A binder for this site has to cover exposed hydrocarbon on a largely helical surface while accommodating the charged and polar groups around it. The target is a phage terminase small subunit of the P27 family, from Lactobacillaceae.

Target sequence: MKSNNLSASPPDYLGGAARYMWRRIVPMLIEQYDVQKLDRTIVESLCINYQIMRLSYESIKEIGTQYETDGGLIKPNPAVSDIDKASKNLRSACDALGMTPKARVDLLDLAEPVDDGKNTMSQLKELMGDE

Starting binder, a 75-residue minibinder: SDEIRRDLLDAAKFLLRRAKEKLEETKDEKARKKARKYIRFLSNFIDLVKSGKVTKKKTRKFISMANDIAVIVLS

Predicted starting complex, target first:
């Protein structure tokens, strides 16, 4: 049988943090989990949920865990629950690929940008409860 | 910031493309109605981001809906 592995080159329609995530993780996913073309949408789900988590975290950094409405009420920032939801969807995608919880943590470590001033992925892991 | 705005735009464009593909791929009319609803929302959101008119409220709504949209269009 000829190889039917997923391409490490992300789809053209995937951009931003999701595109970065794809490039970082797919080589490992091929090597360790034999990820194939049929798994494309699962890997897309993994990458887009990673991007959603990052966008949610940026919202928390910018406005905090609460915000004031036009009427003066203080409400929770929905980004807090959005991180949790995206994290659960990311875990579901990892489970569908047969990954253990340890492998998921390692994958998120692999995706972390090399960055001296931002510890975004460590902070996201803390919010997700995966240490 | 410009990086966050570009990342929002890229996420919305990805979801819009997958929603359009879902609409073409499925014969289930309930799924097609959902895909049309998401396409309309995402198209409007993208226009707002491109024009610089997107609000914090609209951004929070997009981020919250993005999870639900991704589940549907990637399933």
């Amino acid at each position: 049988m000829k190889s039917n592995n997923l391409s490490a080159s992300p789809p053209d329609y995937l951009g931003g943090a999701a595109r970065y995530m794809w490039r970082r993780i797919v080589p490992m996913l091929i090597e360790q989990y034999d990820v194939q073309k049929l798994d494309r949408t699962i890997v897309e789900s993994l990458c887009i949920n990673y991007q959603i988590m990052r966008l949610s975290y940026e919202s928390i950094k910018e406005i905090g865990t609460q915000y004031e409405t036009d009427g003066g009420l203080i409400k929770p920032n929905p980004a807090v629950s959005d991180i949790d939801k995206a994290s659960k969807n990311l875990r579901s995608a990892c489970d569908a690929l047969g990954m253990t919880p340890k492998a998921r943590v390692d994958l998120l470590d692999l995706a972390e940008p090399v960055d001296d001033g931002k510890n975004t992925m460590s902070q996201l892991k803390e919010l997700m409860g995966d240490e | 910031s410009d990086e966050i705005r570009r990342d929002l735009l890229d996420a919305a464009k990805f979801l819009l493309r997958r929603a359009k593909e879902k609409l073409e791929e499925t014969k289930d009319e309930k799924a097609r109605k959902k895909a049309r609803k998401y396409i309309r929302f995402l198209s409007n959101f993208i226009d707002l981001v491109k024009s610089g008119k997107v609000t914090k409220k609209k951004t929070r709504k997009f981020i919250s809906m993005a999870n639900d949209i991704a589940v549907i269009v990637l399933s």

The binder's helix 1 runs past target Tyr13, Ile48, Gln51 and Leu55, while its helix 3 meets target Ile52, Tyr67, Pro78, Asp82 and Lys85. Every verdict on binding here is computed from predicted structures, and none is measured. Each trial makes substitutions in the incumbent, the best design so far.

## Trial 1: position 14

Following F14L, the binder is predicted to bind much more weakly. Binder Phe14 lies against target Tyr13, Leu14, Glu44 and Ile48, and with leucine there is no reliable docked model. Leucine is still hydrophobic, so the patch probably needs the ring's breadth or flatness. The starting design remains the incumbent.

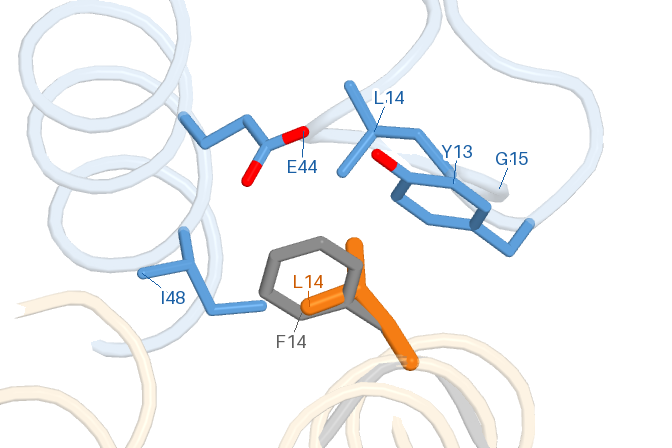
F14L, overlaid on the incumbent's pose near target Tyr13, Leu14 and Ile48, with the old side chain gray, the new one orange and target residues blue. The close-ups each come from a single predicted structure, whose polar contacts are dashed; the text counts only contacts that most of the models share.

## Trial 2: positions 60 and 67

In a word, the prediction for R60A+N67M is worse. Binder Ala60 keeps arginine's contact with target Pro78 but no longer reaches Tyr67. Binder Met67 adds target Ile52 to the Lys85 and Ala86 contacts that asparagine makes. Lost coverage at position 60 may outweigh that gain, though the effects cannot be separated. Neither substitution is kept.

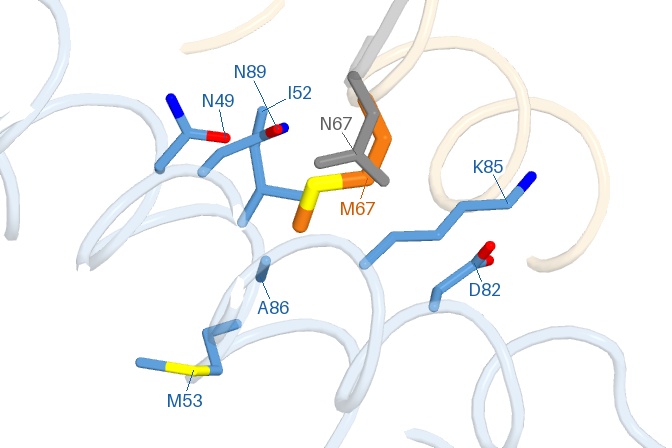
N67M among target Ile52, Lys85 and Ala86.

## Trial 3: positions 11, 14 and 60

Modelling places A11L+F14I+R60Y far below the incumbent, with no dependable pose. The substitutions enlarge the binder side chain facing target Gln51, remove the ring beside target Ile48 and put a ring by target Pro78. Given trial 1, losing binder Phe14 could be enough to explain the result. All are discarded.

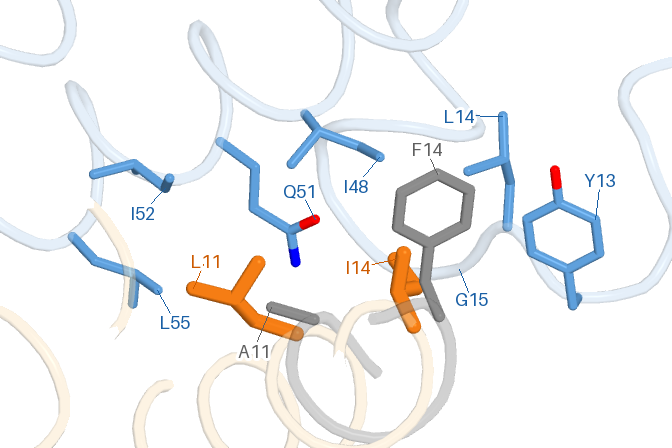
F14I and A11L near target Tyr13, Ile48 and Gln51.

## Trial 4: positions 50 and 71

With K50E+V71A, predicted binding comes out weaker than the incumbent's. Binder position 50, in helix 2, has no consistent target contact with either charge, and Ala71 gives up only valine's glancing touch on target Asn89. These contacts do little to explain the drop. The pair is set aside.

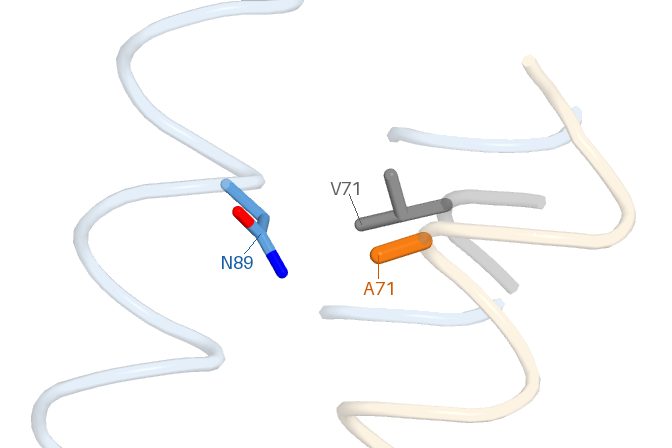
V71A beside target Asn89.

## Trial 5: positions 18, 60 and 74

After R18D+R60L+L74A, expected binding is much weaker, and the complex cannot be modelled with confidence. Binder Arg18 forms a salt bridge with target Glu44, which aspartate would tend to repel. Alanine trims the side chain resting on target Ser45, and leucine removes the charge by target Tyr67 and Pro78. No single cause is isolated, and the incumbent stands.

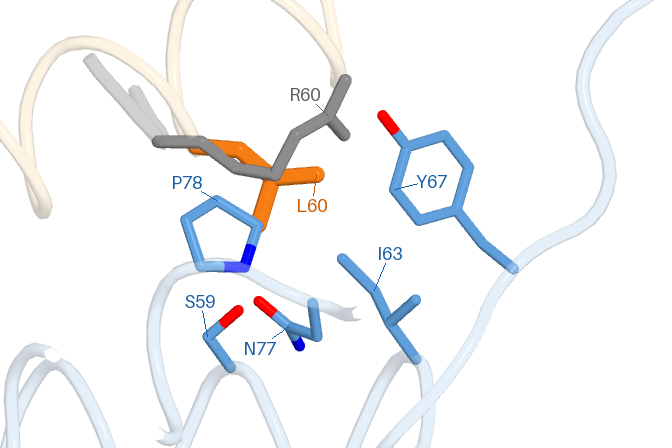
R60L near target Ile63, Tyr67 and Pro78.

## Trial 6: positions 4, 10 and 67

The computed verdict on I4A+D10E+N67V is much worse, and no trustworthy pose emerges. In the incumbent, binder Ile4 rests on target Glu58, Asp10 hydrogen-bonds to the backbone of target Gly16, and Asn67 meets target Lys85 and Ala86. Glutamate's extra methylene could misplace the backbone bond, but either partner substitution may contribute. None is retained.

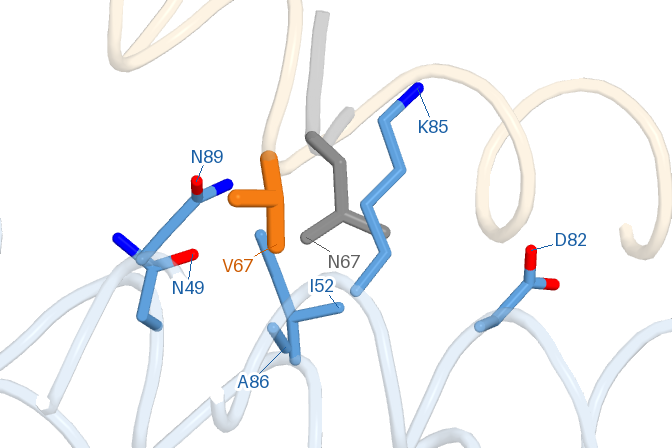
N67V, overlaid on the incumbent's pose near target Lys85 and Ala86.

## Trial 7: position 71

V71L ranks far below the incumbent in predicted binding. Both valine and leucine only graze target Asn89, so the contacts leave this large effect unexplained. Binder Val71 stays.

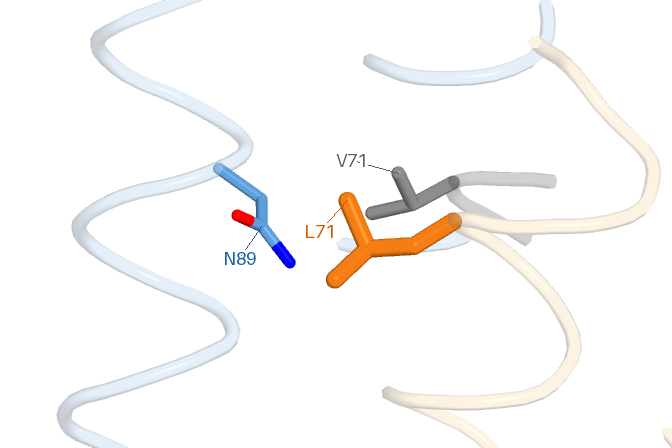
V71L beside target Asn89.

## Trial 8: position 60

With R60I, modelled binding is stronger than the incumbent's. Binder Ile60 preserves the contacts with target Tyr67 and Pro78 and adds target Ile63, which binder Lys56 now also touches. A compact hydrocarbon plausibly suits this nonpolar cluster better than a long, charged chain. Leucine and tyrosine appear here only alongside other substitutions, so their own merits are unknown. R60I is carried forward.

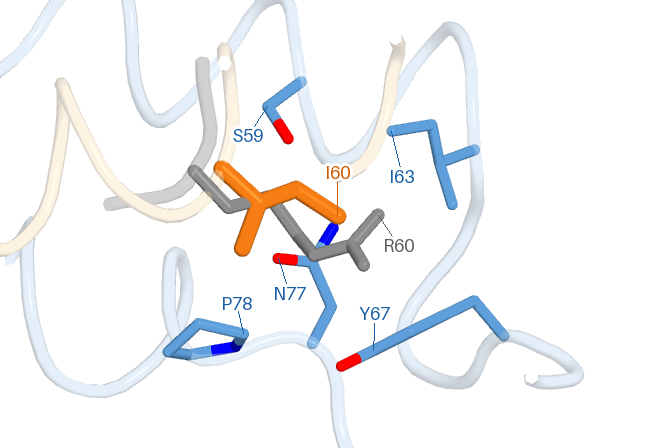
R60I among target Ile63, Tyr67 and Pro78.

## Trial 9: positions 8, 11 and 18

Following L8N+A11L+R18I, the binder is expected to bind far more weakly. Binder Leu11 reaches target Ile48 and Leu55 as well as Gln51, and Asn8 still touches target Leu55. Binder Ile18, however, loses arginine's salt bridge to target Glu44 and its hydrogen bond and packing with Tyr13. That loss, a polar amide against Leu55 or crowding at position 11 could each be responsible. The incumbent is unchanged.

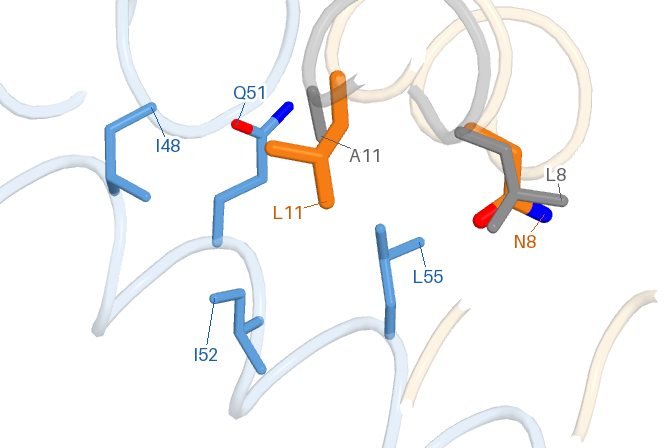
A11L and L8N near target Ile48, Gln51 and Leu55.

## Trial 10: positions 4, 7 and 56

Put briefly, I4V+D7E+K56I is predicted to be worse. Binder Val4 and Ile56 keep their respective target partners, Glu58 and Ile63. Binder Glu7 retains the hydrogen bonds to target Gln51 and the Ala17 backbone, but packs against Gly16 and Ala17 instead of Gln51 and Leu55. Binder Ala11 also loses target Gln51, suggesting that the longer acid shifts helix 1. The set is dropped.

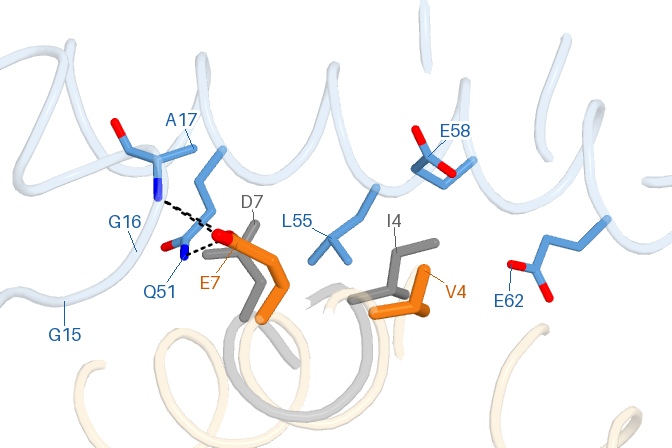
D7E and I4V near target Ala17, Gln51, Leu55 and Glu58.

## Trial 11: positions 57 and 74

The calculation puts K57E+L74F above the incumbent. Binder Phe74 extends leucine's contacts with target Thr41 and Ser45 to Glu44 and Ile48. Binder Glu57 trades a salt bridge with target Asp70 for a hydrogen bond to its backbone and packing on Tyr67, Thr69 and Asp70, despite the nearby like charge. Binder Arg18 lets go of target Tyr13. Broader coverage at either site could explain the gain, and both substitutions join the incumbent.

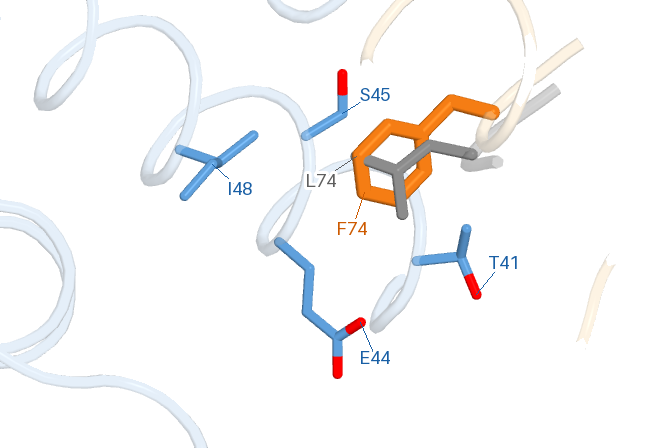
L74F against target Thr41, Glu44, Ser45 and Ile48.

## Trial 12: positions 24 and 67

With E24A+N67P, computed binding is about equal to the incumbent's. Binder position 24 has no stable target contact before or after. Binder Pro67 gives up asparagine's hydrogen bonds to the backbone of target Asp82 and Ala86, but gains packing on Ile52 and a bond from its own backbone to Asn89. The exchange appears roughly even, even though proline often disrupts helices. The pair is not adopted.

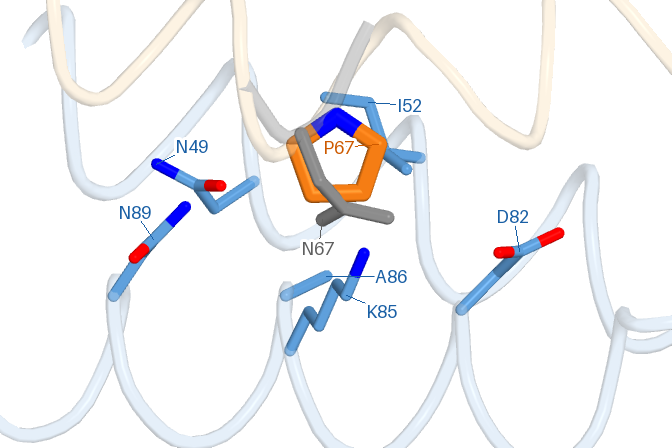
N67P among target Ile52, Lys85, Ala86 and Asn89.

## Trial 13: positions 57 and 63

After E57V+I63M, predicted binding weakens. Binder Val57 still touches target Tyr67 and Thr69 but cannot make glutamate's hydrogen bond to the Asp70 backbone. Binder Met63 keeps target Leu55 and exchanges Ser56 and Asp82 for Ile52, while binder Asn67 loses its packing on target Ala86. Either the missing bond or the altered fit could account for the decline. Neither substitution is kept.

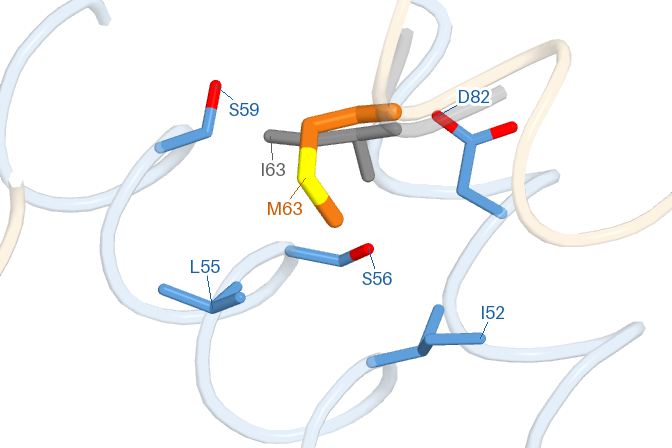
I63M near target Ile52, Leu55, Ser56 and Asp82.

## Trial 14: positions 7, 11 and 57

In short, the prediction for D7N+A11K+E57I is far worse, with no credible bound arrangement. Asparagine neutralizes the binder acid that bonds to target Ala17 and Gln51. Lysine puts a long, charged chain where alanine sits against target Gln51, and isoleucine cannot bond to the target's Asp70 backbone. Crowding at position 11 would also fit both A11L trials, but is never tested alone. The incumbent holds.

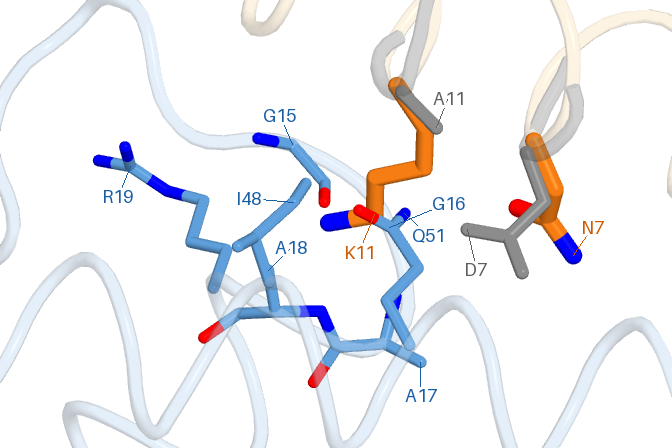
D7N and A11K, overlaid on the incumbent's pose near target Ala17 and Gln51.

## Trial 15: positions 8, 64 and 67

L8R+S64H+N67P ranks above the incumbent in modelled binding. Binder His64 keeps serine's hydrogen bond to target Asp82 and adds packing on Asp82 and Pro78. Binder Pro67 replaces asparagine's hydrogen bonds with one to target Asn89 and nestles against Ile52, Asp82 and Lys85. Binder Arg8 touches target Leu55 as leucine does, though binder Ile63 loses that contact. Since the earlier proline trial is neutral, histidine's added surface is a plausible but unproven source of the gain. All three are carried forward.

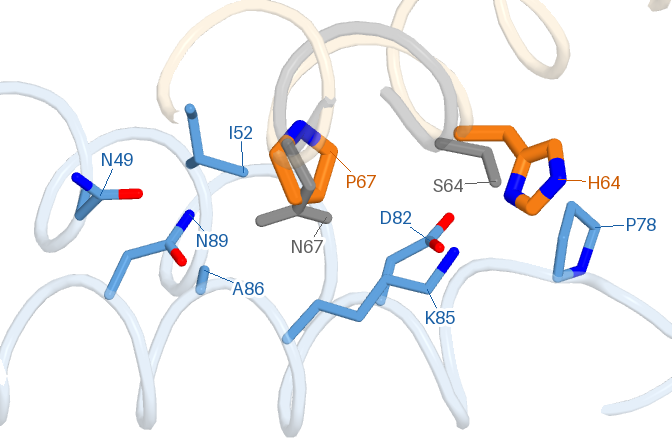
N67P and S64H near target Ile52, Pro78, Asp82 and Asn89.

## Trial 16: positions 60 and 66

With I60R+A66R, expected binding falls far below the incumbent's, and the pose becomes uncertain. The first substitution undoes trial 8, and the second puts a large cation where binder Ala66 meets target Ile52. The starting design docks with Arg60, which suggests that Arg66 adds a problem of its own. Both are rejected.

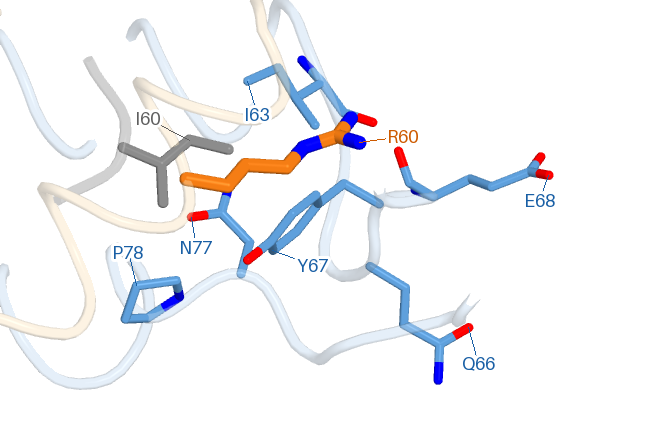
I60R, overlaid on the incumbent's pose near target Ile63, Tyr67 and Pro78.

## Trial 17: positions 14 and 57

Following F14M+E57L, the binder is predicted to bind more weakly. Binder Met14 holds target Tyr13, Leu14 and Ile48 but misses Glu44, again suggesting that a ring covers this patch better. Binder Leu57 touches target Tyr67 and Asp70, losing Thr69 and the backbone hydrogen bond. A salt bridge appears between binder Arg8 and target Glu62, evidently without making up the difference. The incumbent stays.

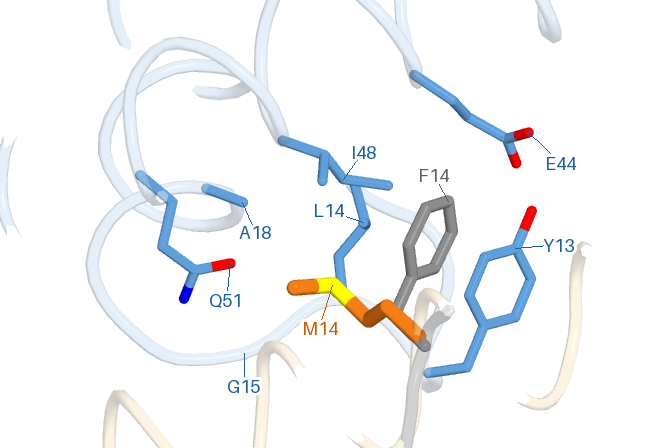
F14M near target Tyr13, Leu14, Glu44 and Ile48.

## Trial 18: positions 57 and 68

The computed verdict on E57K+D68E is much worse, and no convincing complex forms. Lysine replaces the binder glutamate that bonds to the target's Asp70 backbone, while D68E lengthens the acid paired with target Lys85. Earlier designs dock with Lys57, so the longer acid or the altered background may matter. Neither substitution is retained.

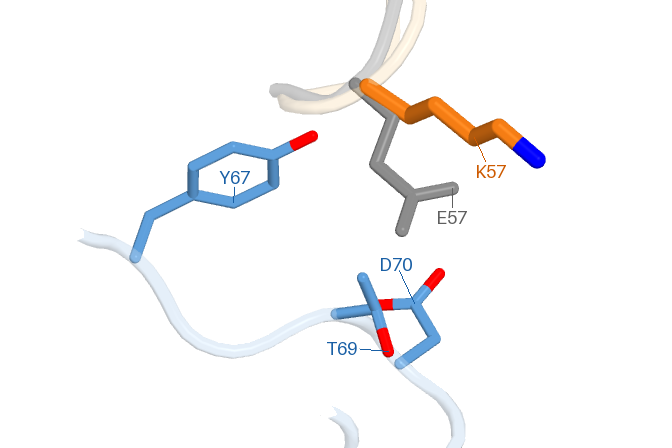
E57K, overlaid on the incumbent's pose near target Tyr67, Thr69 and Asp70.

## The resulting design and the site's preferences

The best design overall comes from trial 15 and carries L8R+K57E+R60I+S64H+N67P+L74F. It has a confidently modelled interface and is predicted to bind far better than the starting design.

Final sequence: SDEIRRDRLDAAKFLLRRAKEKLEETKDEKARKKARKYIRFLSNFIDLVKSGKVTKEKTIKFIHMAPDIAVIVFS

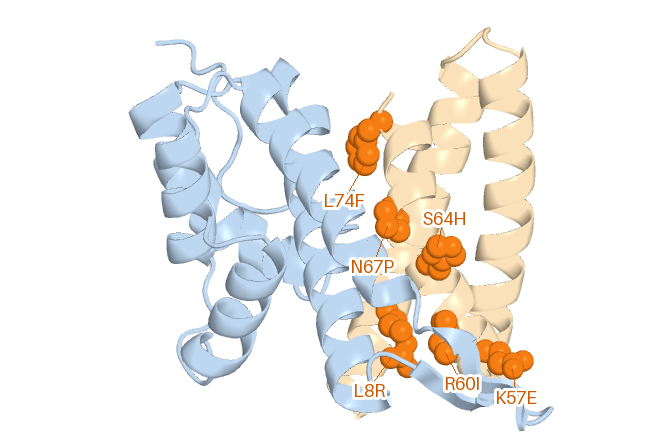
The final complex, with the target pale blue, the binder pale orange and side chains that differ from the start shown as orange spheres.

The predictions most clearly favor two hydrophobic anchors on the binder, each supported by a single substitution: aromatic Phe14 against target Tyr13, Leu14 and Ile48, and Ile60 against target Ile63, Tyr67 and Pro78. With less certainty about individual credit, they favor Phe74 beside target Ile48, His64 packing and bonding at target Asp82, and Glu57 reaching the target's Asp70 backbone. Binder Pro67 and Arg8 appear at least tolerated.

The best model also keeps short acids at binder positions 7, 10 and 68, paired respectively with target Ala17 and Gln51, the Gly16 backbone, and Lys85. It keeps alanine at positions 11 and 66, facing target Gln51 and Ile52. Every variant that alters one of these five is predicted to be weaker, though always with other substitutions present. The predictions therefore argue against lengthening those acids, enlarging those alanines, replacing the ring at position 14 or putting aliphatic side chains at 57. They also favor leaving binder Val71 and Arg18 in place, although the final contacts explain neither preference.